The target is a MarR family transcriptional regulator from Bacillota.

Target sequence: MSDQRELTNRQLDILQFLELVGPSEEGDVALCIEIRPHELLLVPPSFTDIPVEYITRKALERLQEAGLVTFDGIVWEITSRGARHLSY

Starting nanobody, numbered sequentially along the chain: QVQLVESGGGLVQAGGSLRLSCTASGRTISDLGFAWFRQAPGKERDRVSAIKGGSGGTWYHDSVKGRFTISRDNAKNTVYLQMNSLKPEDTAVYYCAALVPATSSDSVSQLYWGQGTQVTVSS

Folding the sequences together gives this model.
């Protein structure tokens, strides 16, 4: 087993969302991220203009690089490895 | 903090119908995503159906499309799974799950699970 890496809270929220609701388009995933305005309050106002779509895509790309989600051109889906990061 | 309680399971003949209920306590549910999962003996847990918060968009596993319908009644703080045309392969313990959003930057959203309700479909 490779070393587990600490996922950001945003990445964990995305995994939990996909585990619960199943395959989802990026726009639906972005709604999950919009629940976290607290992170935006910790940056200068000029940084709060970063589009949610960009933040969402970067988080999904990092999860994909780690093998925790897959993308089929339309929807993102959690993998078995991704689901294990949510293990209880 | 939320508690989920499933009900409505039981024994039914193939071709029959059941309606499962998942009642939440501890907070209102209108903004929460919900899902029904099921687990048969010796098998992994499978997502059966889900309903998104807000918009109410729904998702169904291919094996249940056209037979099962997920819905919510926010006034009763309850999510339902209407199961029609039941088959023996639908036999499982059915679980309700909800995703509660994080309220701070130092926390993550939390998945809550009910205790499950048994559905048995006889041939």
């Amino acid at each position: 087993m490779s070393d587990q890496r600490e996922l950001t809270n945003r990445q964990l929220d995305i995994l939990q969302f996909l585990e619960l609701v199943g395959p989802s388009e990026e726009g639906d995933v972005a709604l999950c991220i919009e629940i976290r305005p607290h992170e935006l309050l910790l940056v200068p106002p000029s940084f709060t203009d970063i589009p949610v779509e960009y933040i969402t895509r970067k988080a999904l790309e990092r999860l994909q690089e780690a093998g925790l989600v897959t993308f089929d051109g339309i929807v993102w889906e959690i993998t078995s490895r991704g689901a294990r990061h949510l293990s209880y | 903090q939320v508690q989920l309680v499933e009900s409505g399971g039981g024994l039914v003949q193939a071709g029959g119908s059941l309606r499962l209920s998942c009642t939440a306590s501890g907070r209102t549910i209108s903004d929460l995503g919900f899902a029904w999962f099921r687990q048969a003996p010796g098998k992994e847990r499978d997502r059966v159906s889900a309903i998104k918060g807000g918009s109410g968009g729904t998702w169904y596993h291919d094996s249940v499309k056209g037979r099962f319908t997920i819905s919510r009644d926010n006034a009763k703080n309850t999510v339902y799974l209407q199961m029609n045309s039941l088959k023996p392969e639908d036999t499982a313990v059915y679980y309700c799950a909800a995703l509660v959003p994080a309220t701070s930057s130092d926390s993550v959203s939390q998945l809550y699970w009910g205790q499950g309700t048994q559905v048995t479909v006889s041939s």

All structures and effects described here are computed predictions and may not reflect real binding.

The first round tests Leu111Asp in CDR3, where the leucine rests against target Leu20. Modeling suggests that the binder loses affinity, and the starting design remains the template. The variant cannot be placed reliably on the target, possibly because a carboxylate is a poor partner for a hydrophobic side chain.

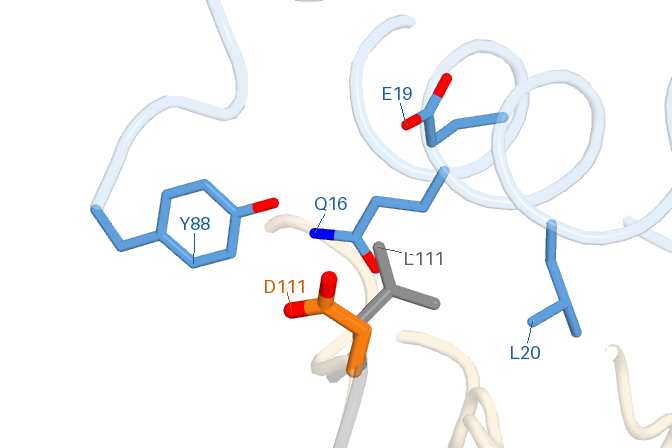
Leu111Asp laid onto the template's pose near target Gln16, Glu19, Leu20 and Tyr88, with the old side chain gray, the new one orange and target residues blue. These views use one predicted model apiece and draw its polar contacts as dashes; a bond that most other predictions lack is treated as absent in the text.

The next change, Gly54Arg, replaces a CDR2 glycine that has no consistent contact with the target. Introducing it is predicted to raise binding greatly, and the variant becomes the template. Arg54 only grazes target Leu31 and Cys32, but binder Lys52 gains contact with target Val21 and hydrogen bonds to Ser24 and the Pro23 backbone. Although binder Arg47 loses its side-chain packing with target Leu20, the benefit may come from a better-seated CDR2.

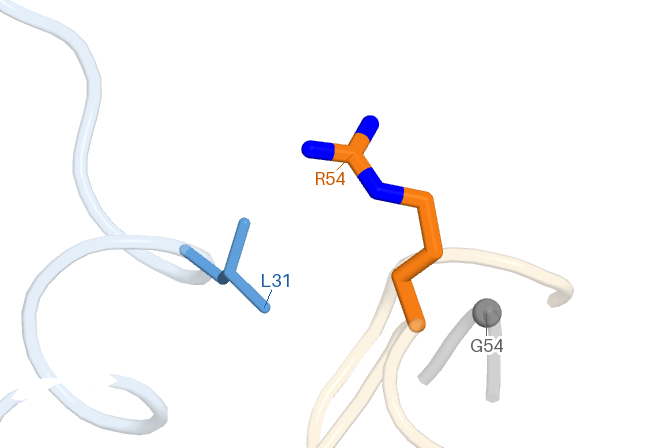
Gly54Arg beside target Leu31.

Round three combines Gly33Ser in CDR1, Ser55Thr in CDR2 and Asp106Ser in CDR3. Gly33 lightly contacts target Leu20 and Val21, Ser55 hydrogen-bonds to Asp28, and Asp106 brushes Asn9. So edited, the binder is expected to bind more strongly, and all three changes enter the template. Thr55 keeps the hydrogen bond and adds packing against target Asp28 and Leu31, while both new serines make only light contact. The threonine's extra methyl group is a plausible contributor, but its effect is not isolated.

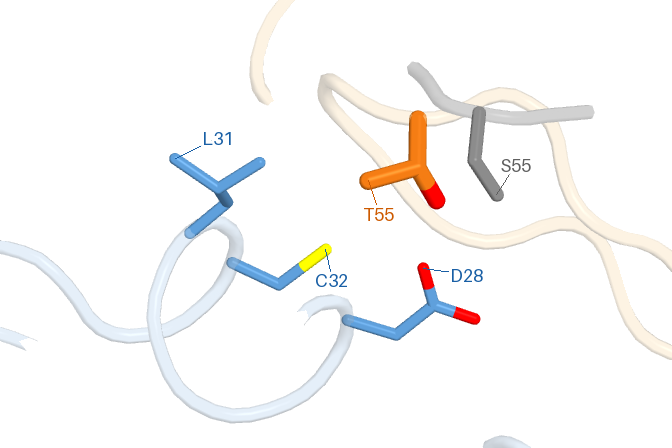
Ser55Thr with target Asp28, Leu31 and Cys32.

Ser33Met then enlarges the CDR1 serine, which skims target Phe17, Leu20, Val21 and Cys32. With this change, the modeled complex seems much more loosely bound, and Ser33 stays. Methionine fits against target Phe17, Val21 and Cys32, but binder Lys52 loses contact with Phe17, and binder Thr55 no longer nestles against Asp28 and Leu31. The larger side chain probably fills space at the expense of CDR2.

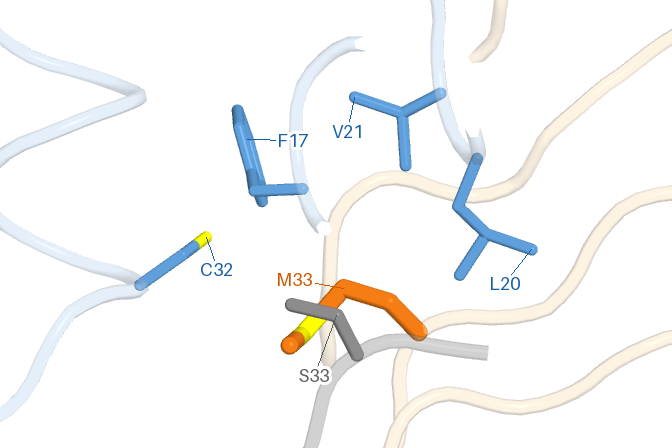
Ser33Met among target Phe17, Leu20, Val21 and Cys32.

The fifth round makes Ala50His in CDR2 with Leu99Trp and Ala102Val in CDR3. Ala50 sits against target Val21, Leu99 covers Gln16, Phe17 and Leu20, and Ala102 lies at the edge of Asp13, Ile35 and Arg36. Predicted affinity after these changes stands far below that of the template, which is kept. No dependable binding arrangement emerges. All three replacements are bulkier, so crowding is plausible, though no single one can be blamed.

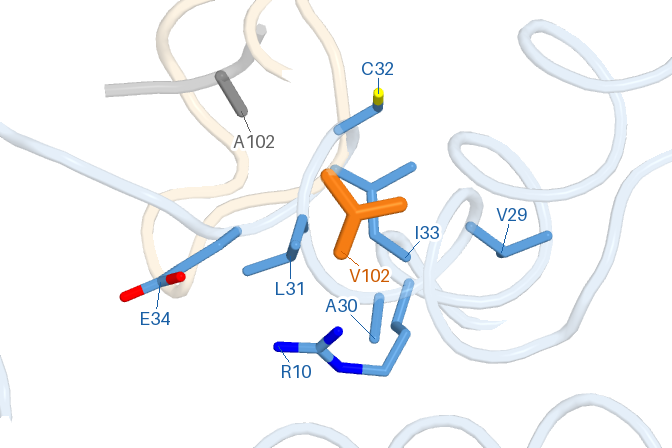
Ala102Val laid onto the template's pose, with target Arg10 and Val29 through Glu34.

Ala50Arg is next tested with the CDR3 changes Ser104Tyr and Leu111Gln. In the template, Ala50 contacts target Val21, Ser104 grazes Ile35, and Leu111 now leans on Tyr88. Modeling suggests a large loss of affinity, and the set is dropped. Arg50 hydrogen-bonds to the target's Val21 backbone, Tyr104 reaches Pro37, and Gln111 hydrogen-bonds to Gln16 and Glu19. However, binder Phe37 leaves target Leu20, and binder Lys52 loses its contact with Phe17 and its bond to Ser24. The new polar contacts apparently fail to compensate for a disturbed interface center.

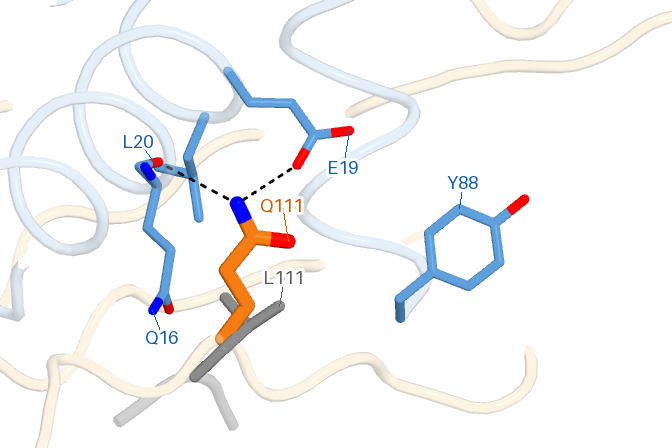
Leu111Gln near target Gln16, Glu19, Leu20 and Tyr88.

Round seven brings together Ser33Thr, Arg54Phe and Ser106Gly. Ser33 lightly contacts the target patch around Leu20, and Ser106 brushes Asn9. In this template, Arg54 hydrogen-bonds to the backbone of target Leu31 and Glu34 and lies along Cys32 and Arg36. Introducing the three changes is predicted to lower binding sharply, so none is retained. Thr33 meets target Leu20, Phe54 rests on Leu31 and Cys32, and Gly106 stays marginal. The arginine's backbone bonds disappear, along with binder Thr55's packing and binder Lys52's bond to target Ser24. A weakened CDR2 is the likely cause, whichever changes are responsible.

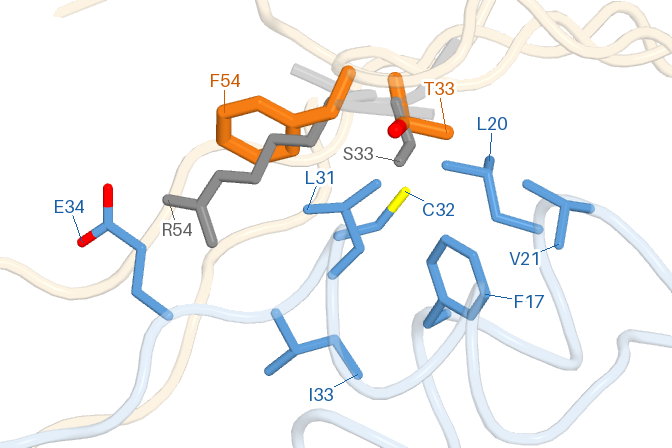
Arg54Phe and Ser33Thr with target Phe17, Leu20, Val21 and Leu31 through Glu34.

Lys52Ser replaces a CDR2 lysine that lies against target Phe17 and Val21, hydrogen-bonds to Ser24 and the Pro23 backbone, and forms a salt bridge with Asp28. The edited binder is expected to bind far less strongly, and the template stands. Ser52 retains only a faint contact with target Phe17, and binder Thr55 loses its packing against Asp28. Serine evidently supplies neither the reach nor the charge that this site uses.

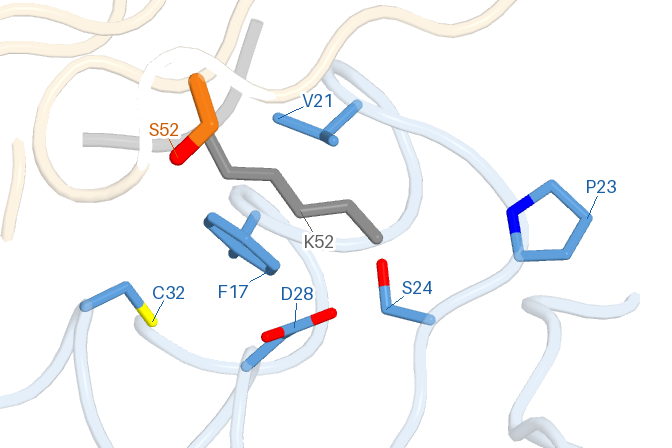
Lys52Ser with target Phe17, Val21, Pro23, Ser24, Asp28 and Cys32.

The ninth round tests Trp59Val in CDR2, where the indole ring lies on target Pro23. With valine, the predicted complex seems more loosely bound, so Trp59 is kept. Val59 only skims target Val21, although binder Leu111 regains contact with Leu20. Aromatic faces pair well with proline rings, and valine is probably too small to substitute.

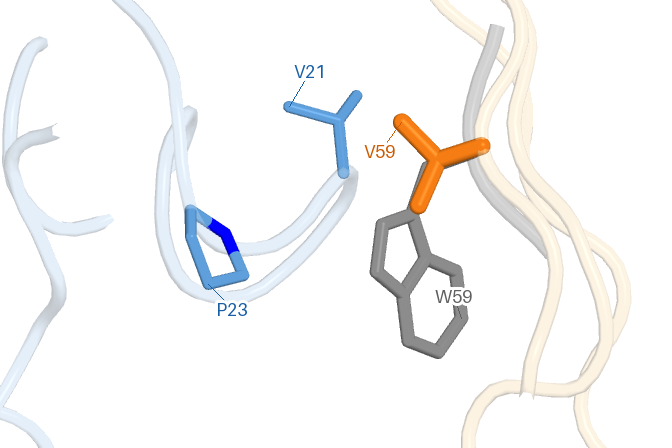
Trp59Val beside target Val21 and Pro23.

Arg54Asp reverses the charge of the CDR2 residue that bonds to the backbone of target Leu31 and Glu34 and sits close to the like-charged Arg36. Computed affinity after the change stands below that of the template, and the arginine stays. Asp54 contacts target Leu31 but makes neither the backbone bonds nor a salt bridge to Arg36, and binder Thr55 loses contact with Leu31. Arginine's length and hydrogen-bond donors seem to outweigh any repulsion.

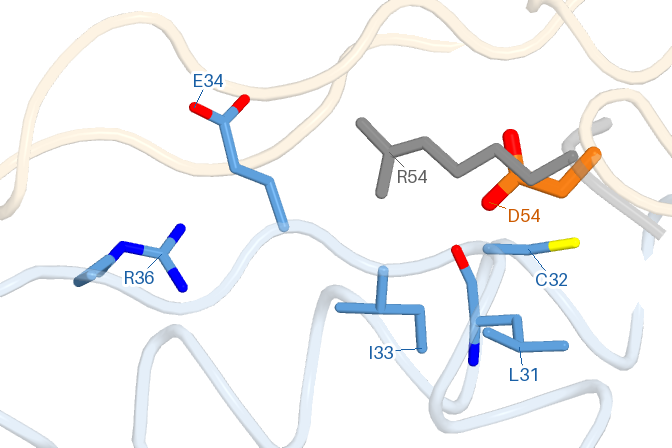
Arg54Asp near target Leu31 through Glu34 and Arg36.

Round eleven combines Thr28Asn in CDR1 with Ser106Gln and Ser109Arg in CDR3. Thr28 has no regular target contact, Ser106 brushes Asn9, and Ser109 hydrogen-bonds to Asp13 and Gln16 through both backbone and side chain. Modeling suggests that the binder loses affinity, and the template is unchanged. Neither Asn28 nor Gln106 engages the target. Arg109 forms a salt bridge with target Asp13, but it gives up the serine's hydrogen bonds and approaches the positive Arg36. Binder Ser105 also loses its backbone bond to target Asn9, suggesting that CDR3 fits less closely.

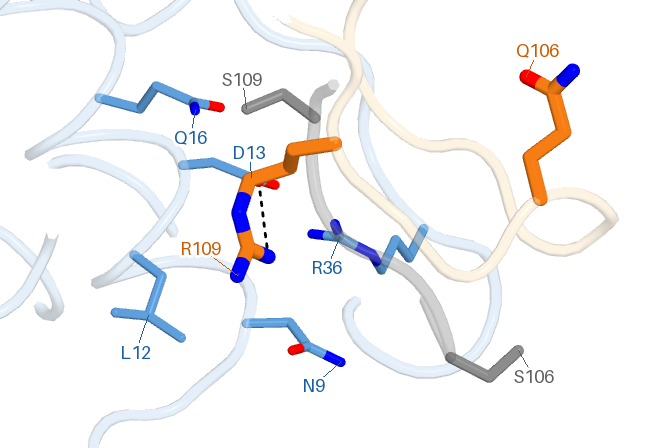
Ser109Arg and Ser106Gln with target Asn9, Leu12, Asp13, Gln16 and Arg36.

The following round makes Thr28Leu, Lys52Leu and Ser106Lys. Thr28 is clear of the target, Lys52 holds its network around Ser24 and Asp28, and Ser106 is just within reach of Asn9. Introducing this set is predicted to reduce binding greatly, and it is not adopted. Leu28 and Lys106 contribute little or no contact. Leu52 fits against target Phe17, Val21, Asp28 and Cys32 but cannot form the lysine's hydrogen bonds or salt bridge. Their loss is the likeliest explanation, although the change is not tested alone.

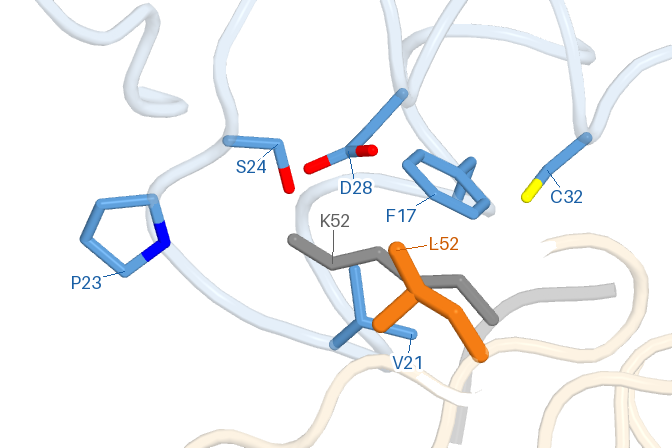
Lys52Leu with target Phe17, Val21, Pro23, Ser24, Asp28 and Cys32.

Lys52Tyr alone puts an aromatic side chain in place of the lysine that spans target Phe17, Val21, Pro23, Ser24 and Asp28. Edited in this way, the binder is expected to bind much less strongly, and Lys52 remains. Tyrosine preserves the packing and the bond to target Ser24 and adds contact with Cys32, but the Pro23 backbone bond and the Asp28 salt bridge are gone. Together with the serine and leucine variants, this points to a need for the charged amine.

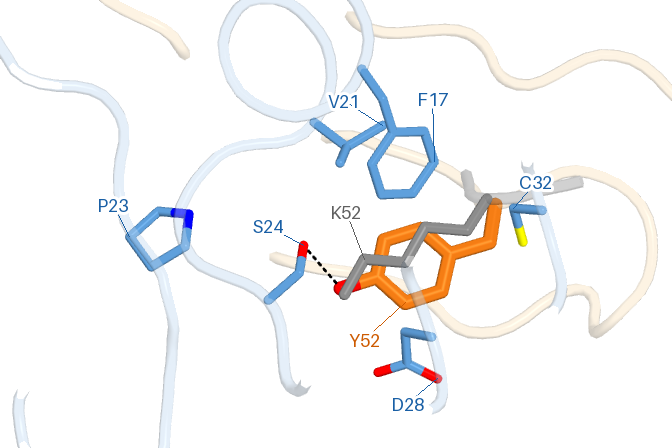
Lys52Tyr with target Phe17, Val21, Pro23, Ser24, Asp28 and Cys32.

Round fourteen tests Asp31Lys in CDR1, where the aspartate makes slight contact with target Arg36. With lysine, the modeled complex seems more loosely bound, and the change is set aside. Lys31 has no lasting target contact, and binder Ser105 loses its bond to target Asn9, while binder Arg54 and Leu111 gain some packing. Lost attraction to target Arg36 may contribute, but the contacts give no firm explanation.

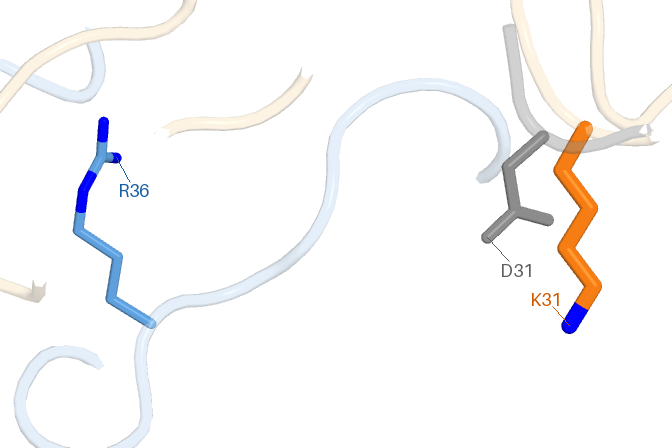
Asp31Lys near target Arg36.

Ala35Val in CDR1 is then combined with Ser107Thr and Val108Leu in CDR3. Ala35 abuts target Leu20, Ser107 grazes Asn9, and Val108 lies against Asn9 and Leu12. Predicted affinity after these changes stands far below that of the template, and none is carried forward. Val35 and Leu108 keep the same partners, and Thr107 gains a backbone bond to target Arg10. Framework Arg47 of the binder, however, loses its bonds to the backbone of target Leu18 and Leu20 and its contact with Val21. The added bulk may shift the binder on the target.

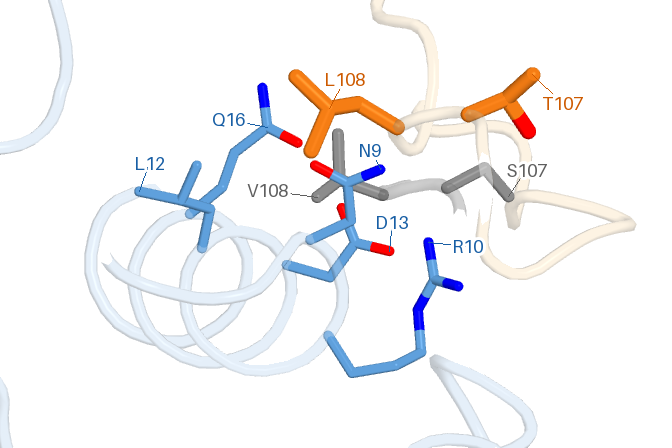
Val108Leu and Ser107Thr with target Asn9, Arg10, Leu12, Asp13 and Gln16.

Ala97Asn alters a residue at the base of CDR3 that makes light contact with target Leu20. Modeling suggests that the binder loses affinity, and the alanine is retained. Asn97 makes the same light contact, so the contacts do not account for the loss. A polar amide may be poorly suited to this hydrophobic setting.

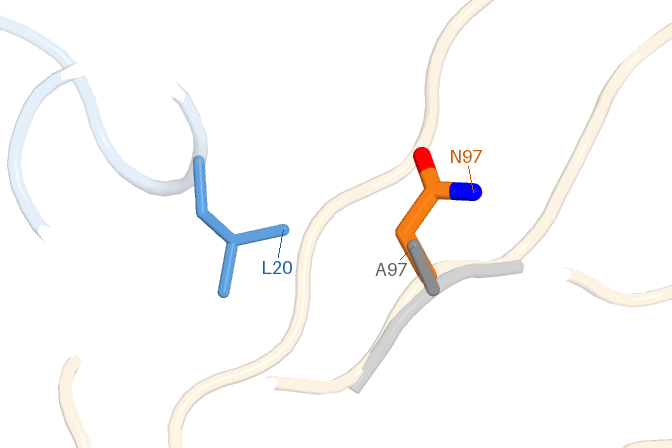
Ala97Asn beside target Leu20.

The best design overall comes from round three and carries Gly33Ser, Gly54Arg, Ser55Thr and Asp106Ser. It is predicted to bind far better than the starting nanobody, with a confidently modeled interface.

Final sequence: QVQLVESGGGLVQAGGSLRLSCTASGRTISDLSFAWFRQAPGKERDRVSAIKGRTGGTWYHDSVKGRFTISRDNAKNTVYLQMNSLKPEDTAVYYCAALVPATSSSSVSQLYWGQGTQVTVSS

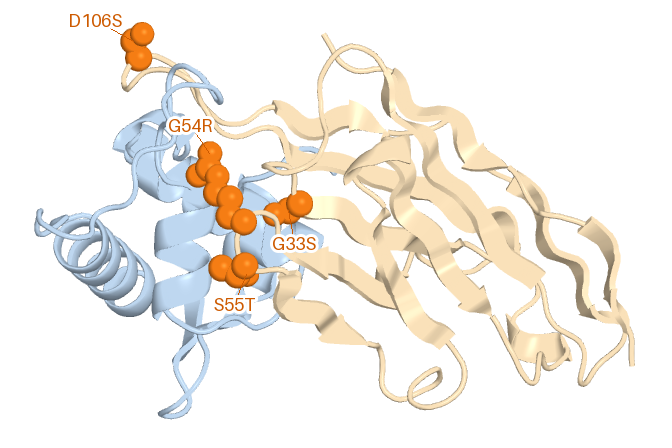
The final complex, with the target pale blue, the binder pale orange and side chains that differ from the start as orange spheres.

The predictions favor a binder that covers target Phe17, Leu20 and Val21 with a close-fitting nonpolar surface, here Ala35, Phe37, Ala50 and Leu99. Lysine at binder position 52 is the clearest preference, combining packing with bonds to target Pro23, Ser24 and Asp28. Around it, the models favor a long hydrogen-bond donor, Arg54, for the target backbone at Leu31 and Glu34, Thr55 against Asp28, and an aromatic Trp59 over Pro23. Binder Arg47 pairs with target Glu19 and the neighboring backbone. In CDR3, Ser105 and Ser109 hydrogen-bond to target Asn9, Asp13 and Gln16, Val108 meets Leu12, and a hydrophobic Leu111 rests on Tyr88.

The predictions disfavor bulk at position 33, an uncharged residue at 52, aspartate at 54 or 111, lysine at 31 and asparagine at 97. Larger side chains at 35, 50, 99, 108 and 109 also fare poorly, though only in combined changes. Added contacts are not expected to help when they displace the bonds already made by Arg47, CDR2 and the CDR3 serines.